# An antibody Fv against Cytophagales TonB

The binder covers a β-sheet face of the energy transducer TonB from Cytophagales, along with a neighboring helix and the target's N-terminal segment. It is an antibody Fv, numbered sequentially along each chain shown. All structures and outcomes here come from computation, not experiment.

Target sequence: MHVEVMPEFAGGINALRQYMQRNLRYPKQALTNAVSGKVFVSFTVQADGSISDVQVMKGLGYGTDEEATRVVSSMPAWTPGRQNSRPVAVRYTLPITFQYQ

Starting design: VH: EVQLVESGGGLVQPGGSLRLSCAASGFTFSGPLAHWVRQAPGKGLEWVASIWIVMDVTSYADSVKGRFTISADTSKNTAYLQMNSLRAEDTAVYYCARNGFYVEKDDEPIDLGMAYWGQGTLVTVSS VL: DIQMTQSPSSLSASVGDRVTITCRASQSIGNYLAWYQQKPGKAPKLLIYSASKLESGVPSRFSGSRSGTDFTLTISSLQPEDFATYYCQQSNPEGIATFGQGTKVEIK

Here is the predicted structure of the unmutated complex.
């Protein structure tokens, strides 16, 4: 069953990117070891917009997996996806970038 | 119903450039992952590039790194492949493809199979 | 870099036969593997995702299984419309999507 309308972070793509900039922390272990890369996190946007079942599909370790999980689990409710004009639960995946400066 | 339509293929000389487009309809193309996959005449499928559209995270096959750029315009429900410095070995039918995105409450986080494909557009690179 | 080694490269079979195609990953990829069918002049069609899950609208005679890094596509009773080329594909979360070389299934 395909989804007619994908779920969205409230305020859209720019708001989601801004949320990540404000809320993502670089773990000390990752910083000390100069770890950079992307953590791929999947989660369910429920029919009521709540976030659940957060899982790391591919991580970097050094605390980055736990931080990516925290940030995603802490997101405010999304606008849910829709099928046949009804809200539906949709599985969503986000890459979370950790870039050592 | 979901449809993907590729365009922009054609005949080009080595060293030339082309830009392929993949227009999506039937839902927003702002779904998480889009791909380009090519198939040389009589050969198998070769993955070319992918984009995680929302966070603009890209991946490329080694054979095209530095020459090809994948991008997306969510306002047009369209993904693109900019191909520069084309070589004869880039001759192929280029397909766009997209992953499925319905949630199952099973144990497996999944949906990375390419559920939707376009019809392909032919790129011929010859001198 | 992960390679997908598919075997056999071709096979001949009759309608009603049980057909088995295998694919081996050079490294562990969990269940991140998909199977596709392609007929001449057509785009590939997704059959199996997540190693063993049947895509919507695909006949139940198709099944997939995994043992470690070895993956199997089985067609329990080959039908005339199943003569095609089959590909396995690593469906990596990073978006990397390496394909096997393909297996051509021909009518005997």
């Amino acid at each position: 069953m395909h989804v007619e309308v994908m779920p969205e972070f409230a305020g859209g793509i720019n708001a989601l990117r801004q949320y990540m900039q404000r809320n993502l922390r670089y773990p000390k272990q990752a910083l000390t070891n100069a770890v950079s890369g992307k953590v791929f996190v999947s989660f369910t946007v429920q029919a009521d917009g709540s976030i659940s079942d957060v899982q790391v599909m591919k991580g970097l370790g050094y605390g980055t997996d736990e931080e990516a999980t925290r940030v995603v689990s802490s997101m405010p409710a999304w606008t849910p996806g829709r099928q046949n004009s009804r809200p539906v639960a949709v599985r969503y995946t986000l890459p979370i970038t950790f870039q050592y400066q | 119903e979901v449809q993907l339509v590729e365009s922009g293929g054609g005949l080009v000389q080595p060293g030339g450039s082309l830009r392929l487009s993949c227009a999506a309809s039937g839902f927003t193309f702002s779904g998480p992952l889009a791909h380009w996959v090519r198939q040389a005449p009589g050969k198998g499928l070769e993955w070319v590039a992918s984009i995680w559209i929302v966070m603009d995270v890209t991946s490329y096959a080694d054979s095209v790194k530095g020459r090809f750029t994948i991008s997306a315009d969510t306002s047009k429900n369209t993904a693109y492949l900019q191909m520069n410095s084309l070589r004869a070995e880039d001759t192929a039918v280029y397909y766009c493809a997209r992953n499925g995105f319905y949630v199952e409450k099973d144990d497996e986080p999944i949906d990375l199979g390419m559920a939707y494909w376009g019809q392909g557009t032919l790129v011929t690179v010859s001198s | 870099d992960i390679q997908m080694t598919q075997s056999p490269s071709s096979l001949s079979a009759s309608v009603g036969d049980r057909v088995t195609i295998t694919c081996r990953a050079s490294q562990s990829i969990g269940n991140y593997l998909a199977w596709y069918q392609q007929k001449p002049g057509k785009a590939p069609k997704l059959l199996i995702y997540s190693a063993s899950k049947l895509e919507s609208g695909v006949p139940s005679r198709f099944s997939g299984s995994r043992s470690g890094t070895d993956f199997t596509l089985t067609i329990s009773s080959l039908q005339p419309e199943d003569f095609a080329t089959y590909y396995c594909q690593q469906s990596n979360p990073e978006g990397i999507a390496t394909f096997g070389q393909g297996t051509k299934v021909e009518i005997k």

At the start, heavy-chain CDR-H2 spans the target's helix and the sheet around Phe40 and Pro95. CDR-H3 reaches the target's N-terminus and Arg91, while the light chain covers Met57 and Lys58. Each design is made from and compared with the reference, meaning the best design so far.

## CDR-H2 and the CDR-H3 periphery

The predicted consequence of heavy-chain Val54Ser is preserved binding. Serine gives up valine's contact with target Ile13 on the helix but keeps the backbone hydrogen bond to target Arg17, which suggests that the nonpolar side chain is dispensable. The reference keeps valine.

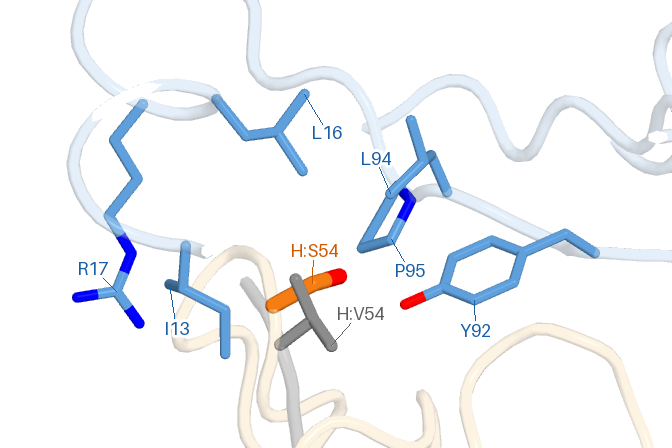
Heavy-chain Val54Ser, with the old side chain in gray, the new one in orange, and target residues including Ile13 and Arg17 in blue. Throughout, dashed lines are the polar contacts of just the one model drawn; the text counts only contacts that most of the models share.

In the event of heavy-chain Trp52Met, affinity is expected to fall sharply. Tryptophan lies against target Phe40, Thr93 and Pro95, whereas the methionine design cannot be placed reliably on the target. A flexible chain, though hydrophobic, is probably a poor substitute for a flat ring on this patch.

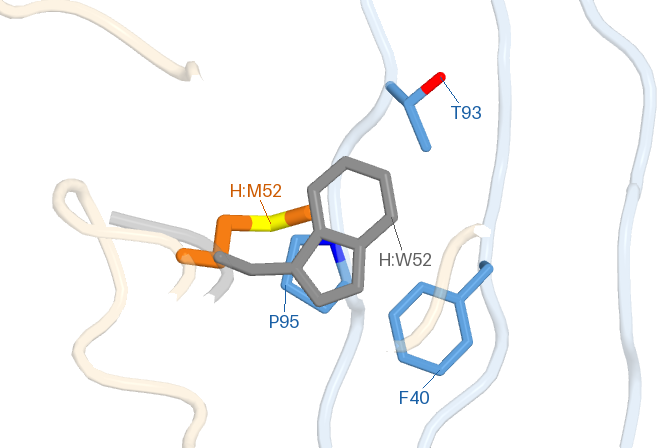
Heavy-chain Trp52Met with target Phe40, Thr93 and Pro95.

In this model, heavy-chain Lys105Arg appears to leave the binder no better or worse at binding. Neither side chain at this CDR-H3 position makes a lasting contact with the target, and the positive charge is conserved. Lysine stays.

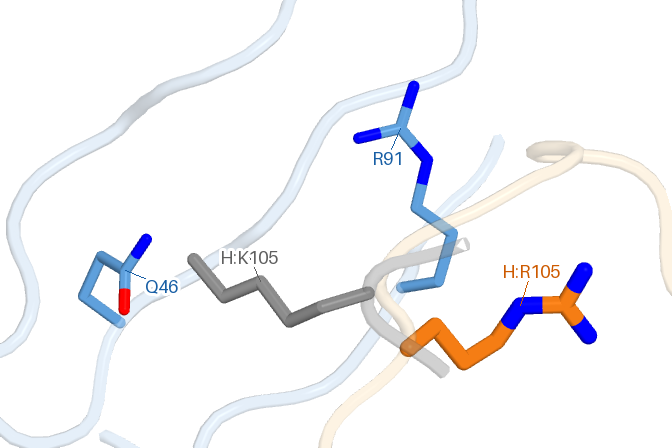
Heavy-chain Lys105Arg with target Gln46 and Arg91.

For the binder carrying heavy-chain Val57Ile, the predicted association is disfavored relative to the reference. Isoleucine touches target Lys38 and Pro95 just as valine does. Its extra carbon may fit less comfortably, but the contacts do not explain the decline: those lost elsewhere also disappear in neutral designs.

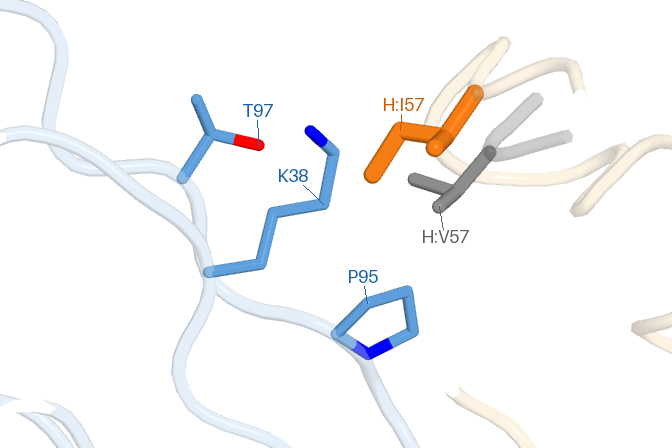
Heavy-chain Val57Ile with target Lys38, Pro95 and Thr97.

The design with heavy-chain Val57Tyr/light-chain Tyr32Val is predicted to bind less tightly than the reference. The new heavy-chain tyrosine stays against target Lys38 but trades Pro95 for Phe40, and the short light-chain valine loses the old ring's contact with target Met57. Either change could be responsible, and neither is kept.

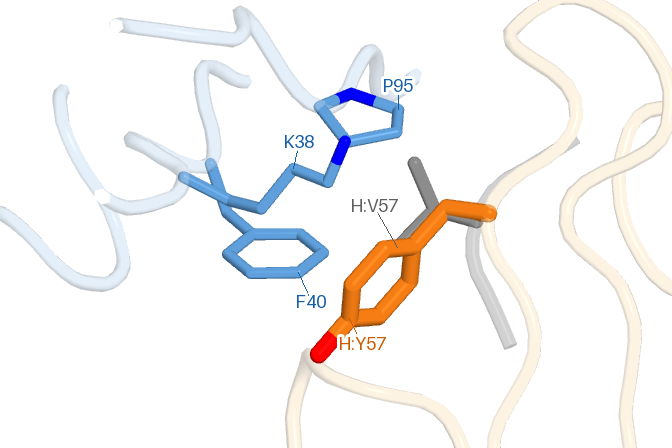
Heavy-chain Val57Tyr with target Lys38, Phe40 and Pro95.

## CDR-H3 and the light-chain rim

The computed consequence of heavy-chain Val103Ile is essentially unchanged binding. Valine rests on target Arg91, while isoleucine meets target Met1, Gln83 and Val88 and forms a backbone hydrogen bond with Met1. This looks like an even exchange of contacts, and the reference is unchanged.

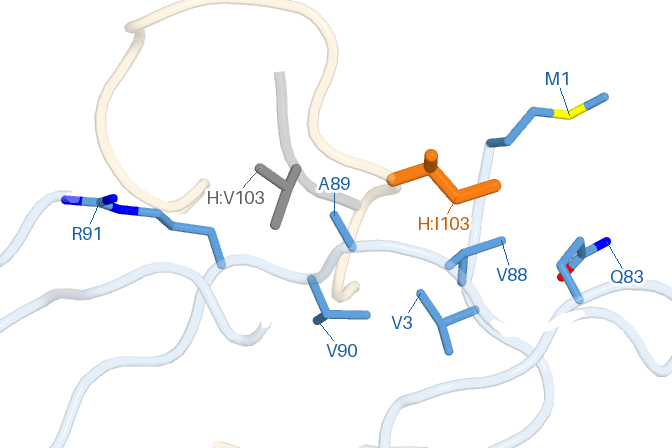
Heavy-chain Val103Ile with target Met1, Gln83, Val88 and Arg91.

With light-chain Tyr32Val/Glu94Lys, affinity is expected to drop steeply. In the reference, light-chain Tyr32 touches target Met57, and Glu94 lies against target Phe40 and forms a salt bridge with Lys58. No dependable complex emerges for the new design. Placing a positive charge beside the target's lysine plausibly compounds the loss of the ring, although the charge reversal is not tested alone.

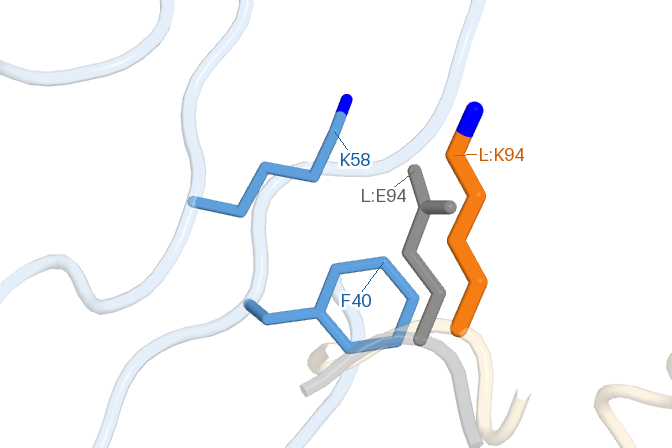
Light-chain Glu94Lys, laid onto the reference pose, with target Phe40 and Lys58.

In this model, heavy-chain Asp111Gln/light-chain Glu94Trp appears to leave binding where it was. Heavy-chain position 111 has no persistent target contact with either residue. The light-chain tryptophan forfeits the salt bridge but still touches target Phe40 and Lys58 and adds Met57, so broader packing may make up for the lost charge pair. Neither substitution is carried forward.

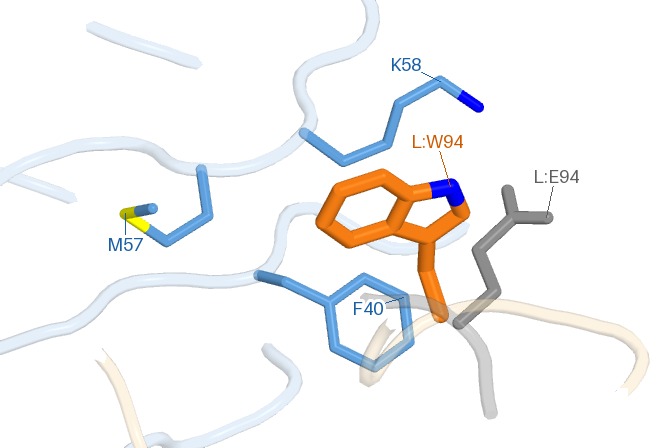
Light-chain Glu94Trp with target Phe40, Met57 and Lys58.

For the binder carrying heavy-chain Glu104Tyr, the predicted association is favored over the reference. Glutamate has no stable partner on the target. Tyrosine settles against target Thr44, Ala89, Val90 and Arg91, and its backbone hydrogen-bonds to that of Ala89. The ring probably anchors an idle part of CDR-H3 along this strand. This design becomes the reference.

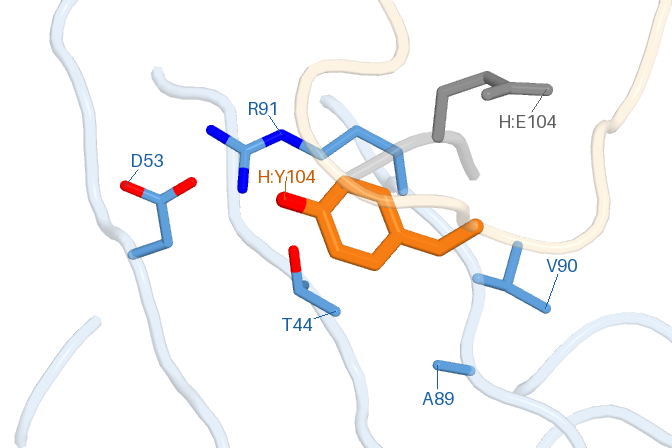
Heavy-chain Glu104Tyr with target Thr44, Ala89, Val90 and Arg91.

## The sheet face and the N-terminal segment

The heavy-chain Val57Asp/Ala115Ile design is predicted to bind far less tightly than the reference. Aspartate keeps valine's contacts with target Lys38 and Pro95 and adds a salt bridge to Lys38, while isoleucine presses on target His2, which alanine only grazes. These gains do not explain the result. One possibility is that stripping water from a carboxylate beside the proline costs more than the salt bridge repays, but the two substitutions cannot be separated.

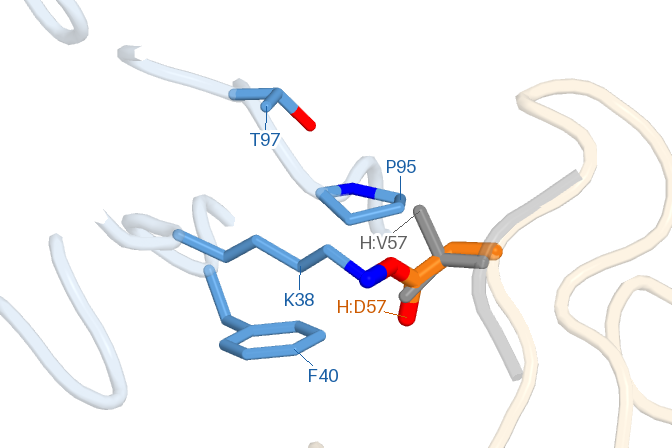
Heavy-chain Val57Asp with target Lys38, Phe40 and Pro95.

The predicted consequence of heavy-chain Trp52Val/light-chain Glu94Ile is greatly weakened binding. Both original residues touch target Phe40, with tryptophan also covering Thr93 and Pro95 and glutamate reaching Lys58. The new design has no trustworthy bound arrangement. Loss of the ring is a likely cause, given heavy-chain Trp52Met, though the light-chain substitution may contribute.

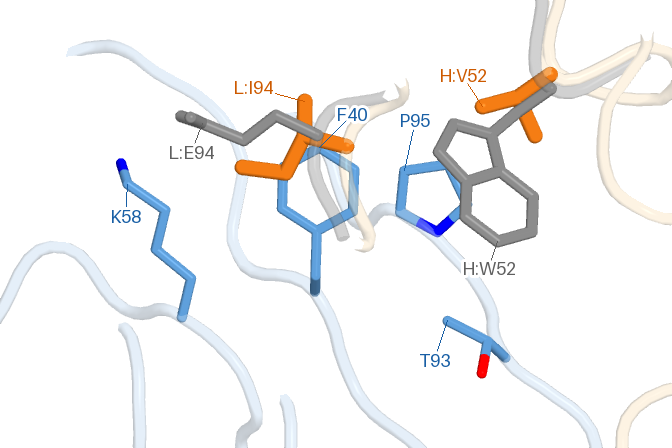
Heavy-chain Trp52Val/light-chain Glu94Ile, laid onto the reference pose, with target Phe40, Lys58, Thr93 and Pro95.

In the event of heavy-chain Phe101Gln, affinity is expected to stay put. Both residues touch target Met6 and form a backbone hydrogen bond with target Val3, so the hold on the N-terminal segment does not seem to need a ring here. The reference keeps phenylalanine.

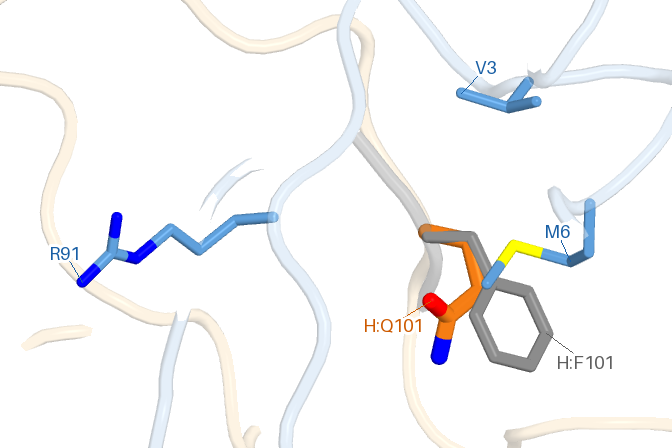
Heavy-chain Phe101Gln with target Val3, Met6 and Arg91.

In this model, heavy-chain Trp52Thr appears to leave the binder much worse at binding. Its position on the target becomes uncertain. Threonine is small and partly polar, and probably cannot span target Phe40, Thr93 and Pro95 as tryptophan does.

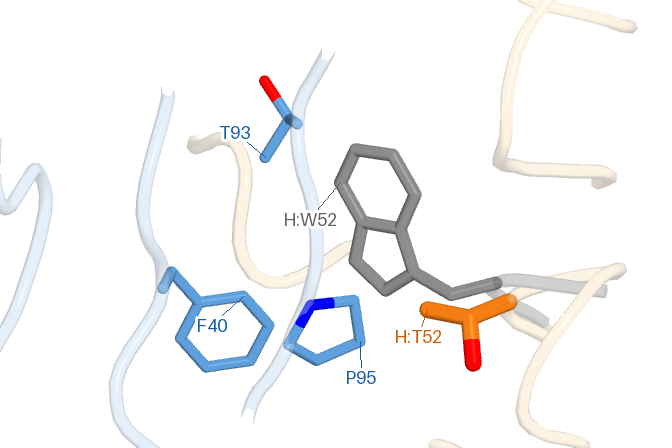
Heavy-chain Trp52Thr, laid onto the reference pose, with target Phe40, Thr93 and Pro95.

For the binder carrying heavy-chain Pro32Leu/Asn99Lys, the computed association is on par with the reference. Neither position engages the target consistently, before or after. Shifts elsewhere may cancel out: for example, the backbone of heavy-chain Gly31 gains a hydrogen bond to target Tyr92, while heavy-chain Met55 leaves target Leu16. The pair is not kept.

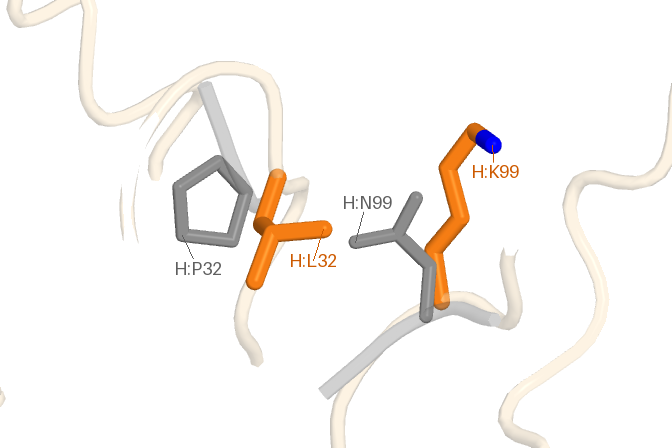
Heavy-chain Pro32Leu/Asn99Lys, with no target residue close enough to be drawn.

The heavy-chain Trp52Tyr design is predicted to bind more tightly than the reference. Tyrosine covers the same target residues as tryptophan, namely Phe40, Thr93 and Pro95, while light-chain Tyr32 loses touch with target Met57. The contacts alone do not account for the gain, but the smaller ring may sit more snugly on the patch. This design, which also carries heavy-chain Tyr104, becomes the reference.

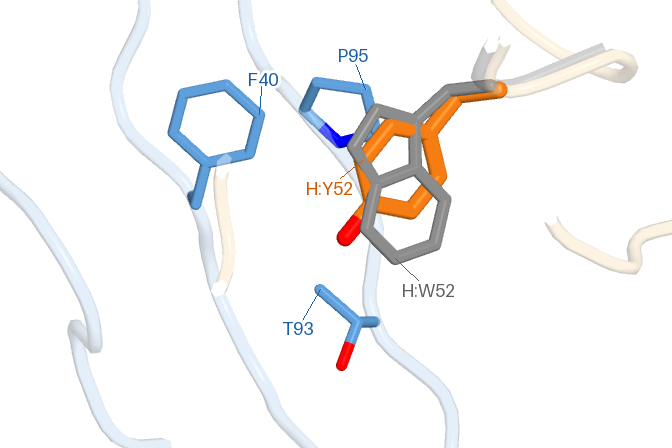
Heavy-chain Trp52Tyr with target Phe40, Thr93 and Pro95.

The modelled consequence of heavy-chain Tyr52Arg is severely weakened binding. With tyrosine gone from target Phe40, Thr93 and Pro95, no convincing complex is found. Arginine has a flat tip, but its charge and flexibility probably suit this largely nonpolar surface poorly. Tyrosine stays.

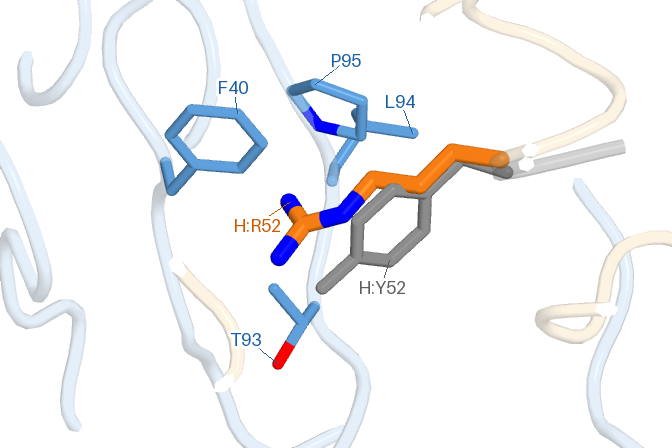
Heavy-chain Tyr52Arg, laid onto the reference pose, with target Phe40, Thr93, Leu94 and Pro95.

With heavy-chain Ile53Val/Phe101Gln, affinity is expected to increase. Heavy-chain position 53 only brushes target Arg17 with either residue. Glutamine retains phenylalanine's contact with target Met6 and its backbone bond to Val3. It now also rests against target Val3 and Val90 and hydrogen-bonds to the backbone of Arg91, which a phenyl ring cannot do. Because Phe101Gln alone is neutral in an earlier reference, the gain may depend on heavy-chain Val53 or Tyr52, and neither substitution takes sole credit. Both are carried forward.

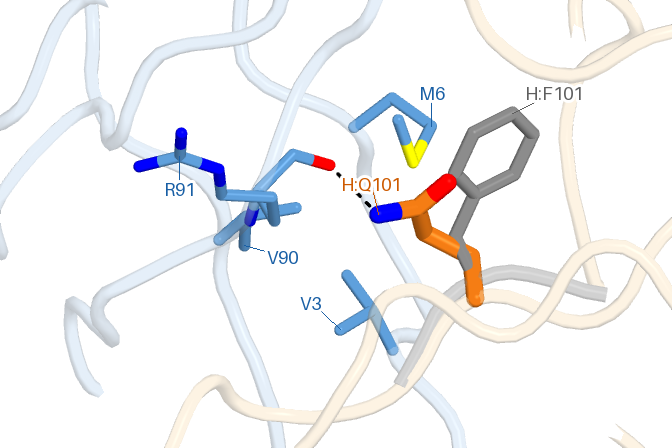
Heavy-chain Phe101Gln with target Val3, Met6, Val90 and Arg91.

## The whole interface

The best design overall carries heavy-chain Trp52Tyr/Ile53Val/Phe101Gln/Glu104Tyr with the original light chain. It is predicted to bind far better than the starting design, and its interface is modelled with confidence.

Final design: VH: EVQLVESGGGLVQPGGSLRLSCAASGFTFSGPLAHWVRQAPGKGLEWVASIYVVMDVTSYADSVKGRFTISADTSKNTAYLQMNSLRAEDTAVYYCARNGQYVYKDDEPIDLGMAYWGQGTLVTVSS VL: DIQMTQSPSSLSASVGDRVTITCRASQSIGNYLAWYQQKPGKAPKLLIYSASKLESGVPSRFSGSRSGTDFTLTISSLQPEDFATYYCQQSNPEGIATFGQGTKVEIK

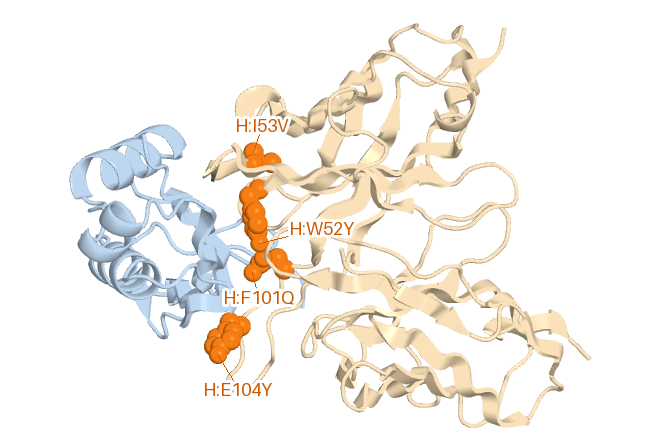
The final complex, with the target in pale blue, the binder in pale orange and the side chains that differ from the start as orange spheres.

The predictions favor an aromatic ring at heavy-chain position 52, against target Phe40, Thr93 and Pro95, with tyrosine ahead of tryptophan. They also favor tyrosine at heavy-chain 104, where ring packing and a backbone hydrogen bond engage the target around Ala89 to Arg91. Glutamine at heavy-chain 101 links that stretch to the N-terminal segment and is favored in the company of heavy-chain Tyr52 and Val53.

Around this core, valine fares best of the residues tried at heavy-chain 57, beside target Lys38 and Pro95. Light-chain Tyr32 is worth keeping near target Met57, and light-chain 94 appears to accept glutamate or tryptophan, so its salt bridge seems optional. The substitutions tried at heavy-chain 54, 103 and 105 make little predicted difference.

The clearest thing to avoid is a nonaromatic residue at heavy-chain 52. The predictions also disfavor extra bulk at heavy-chain 57 and, on the evidence of paired substitutions only, aspartate there or a light-chain lysine facing target Lys58.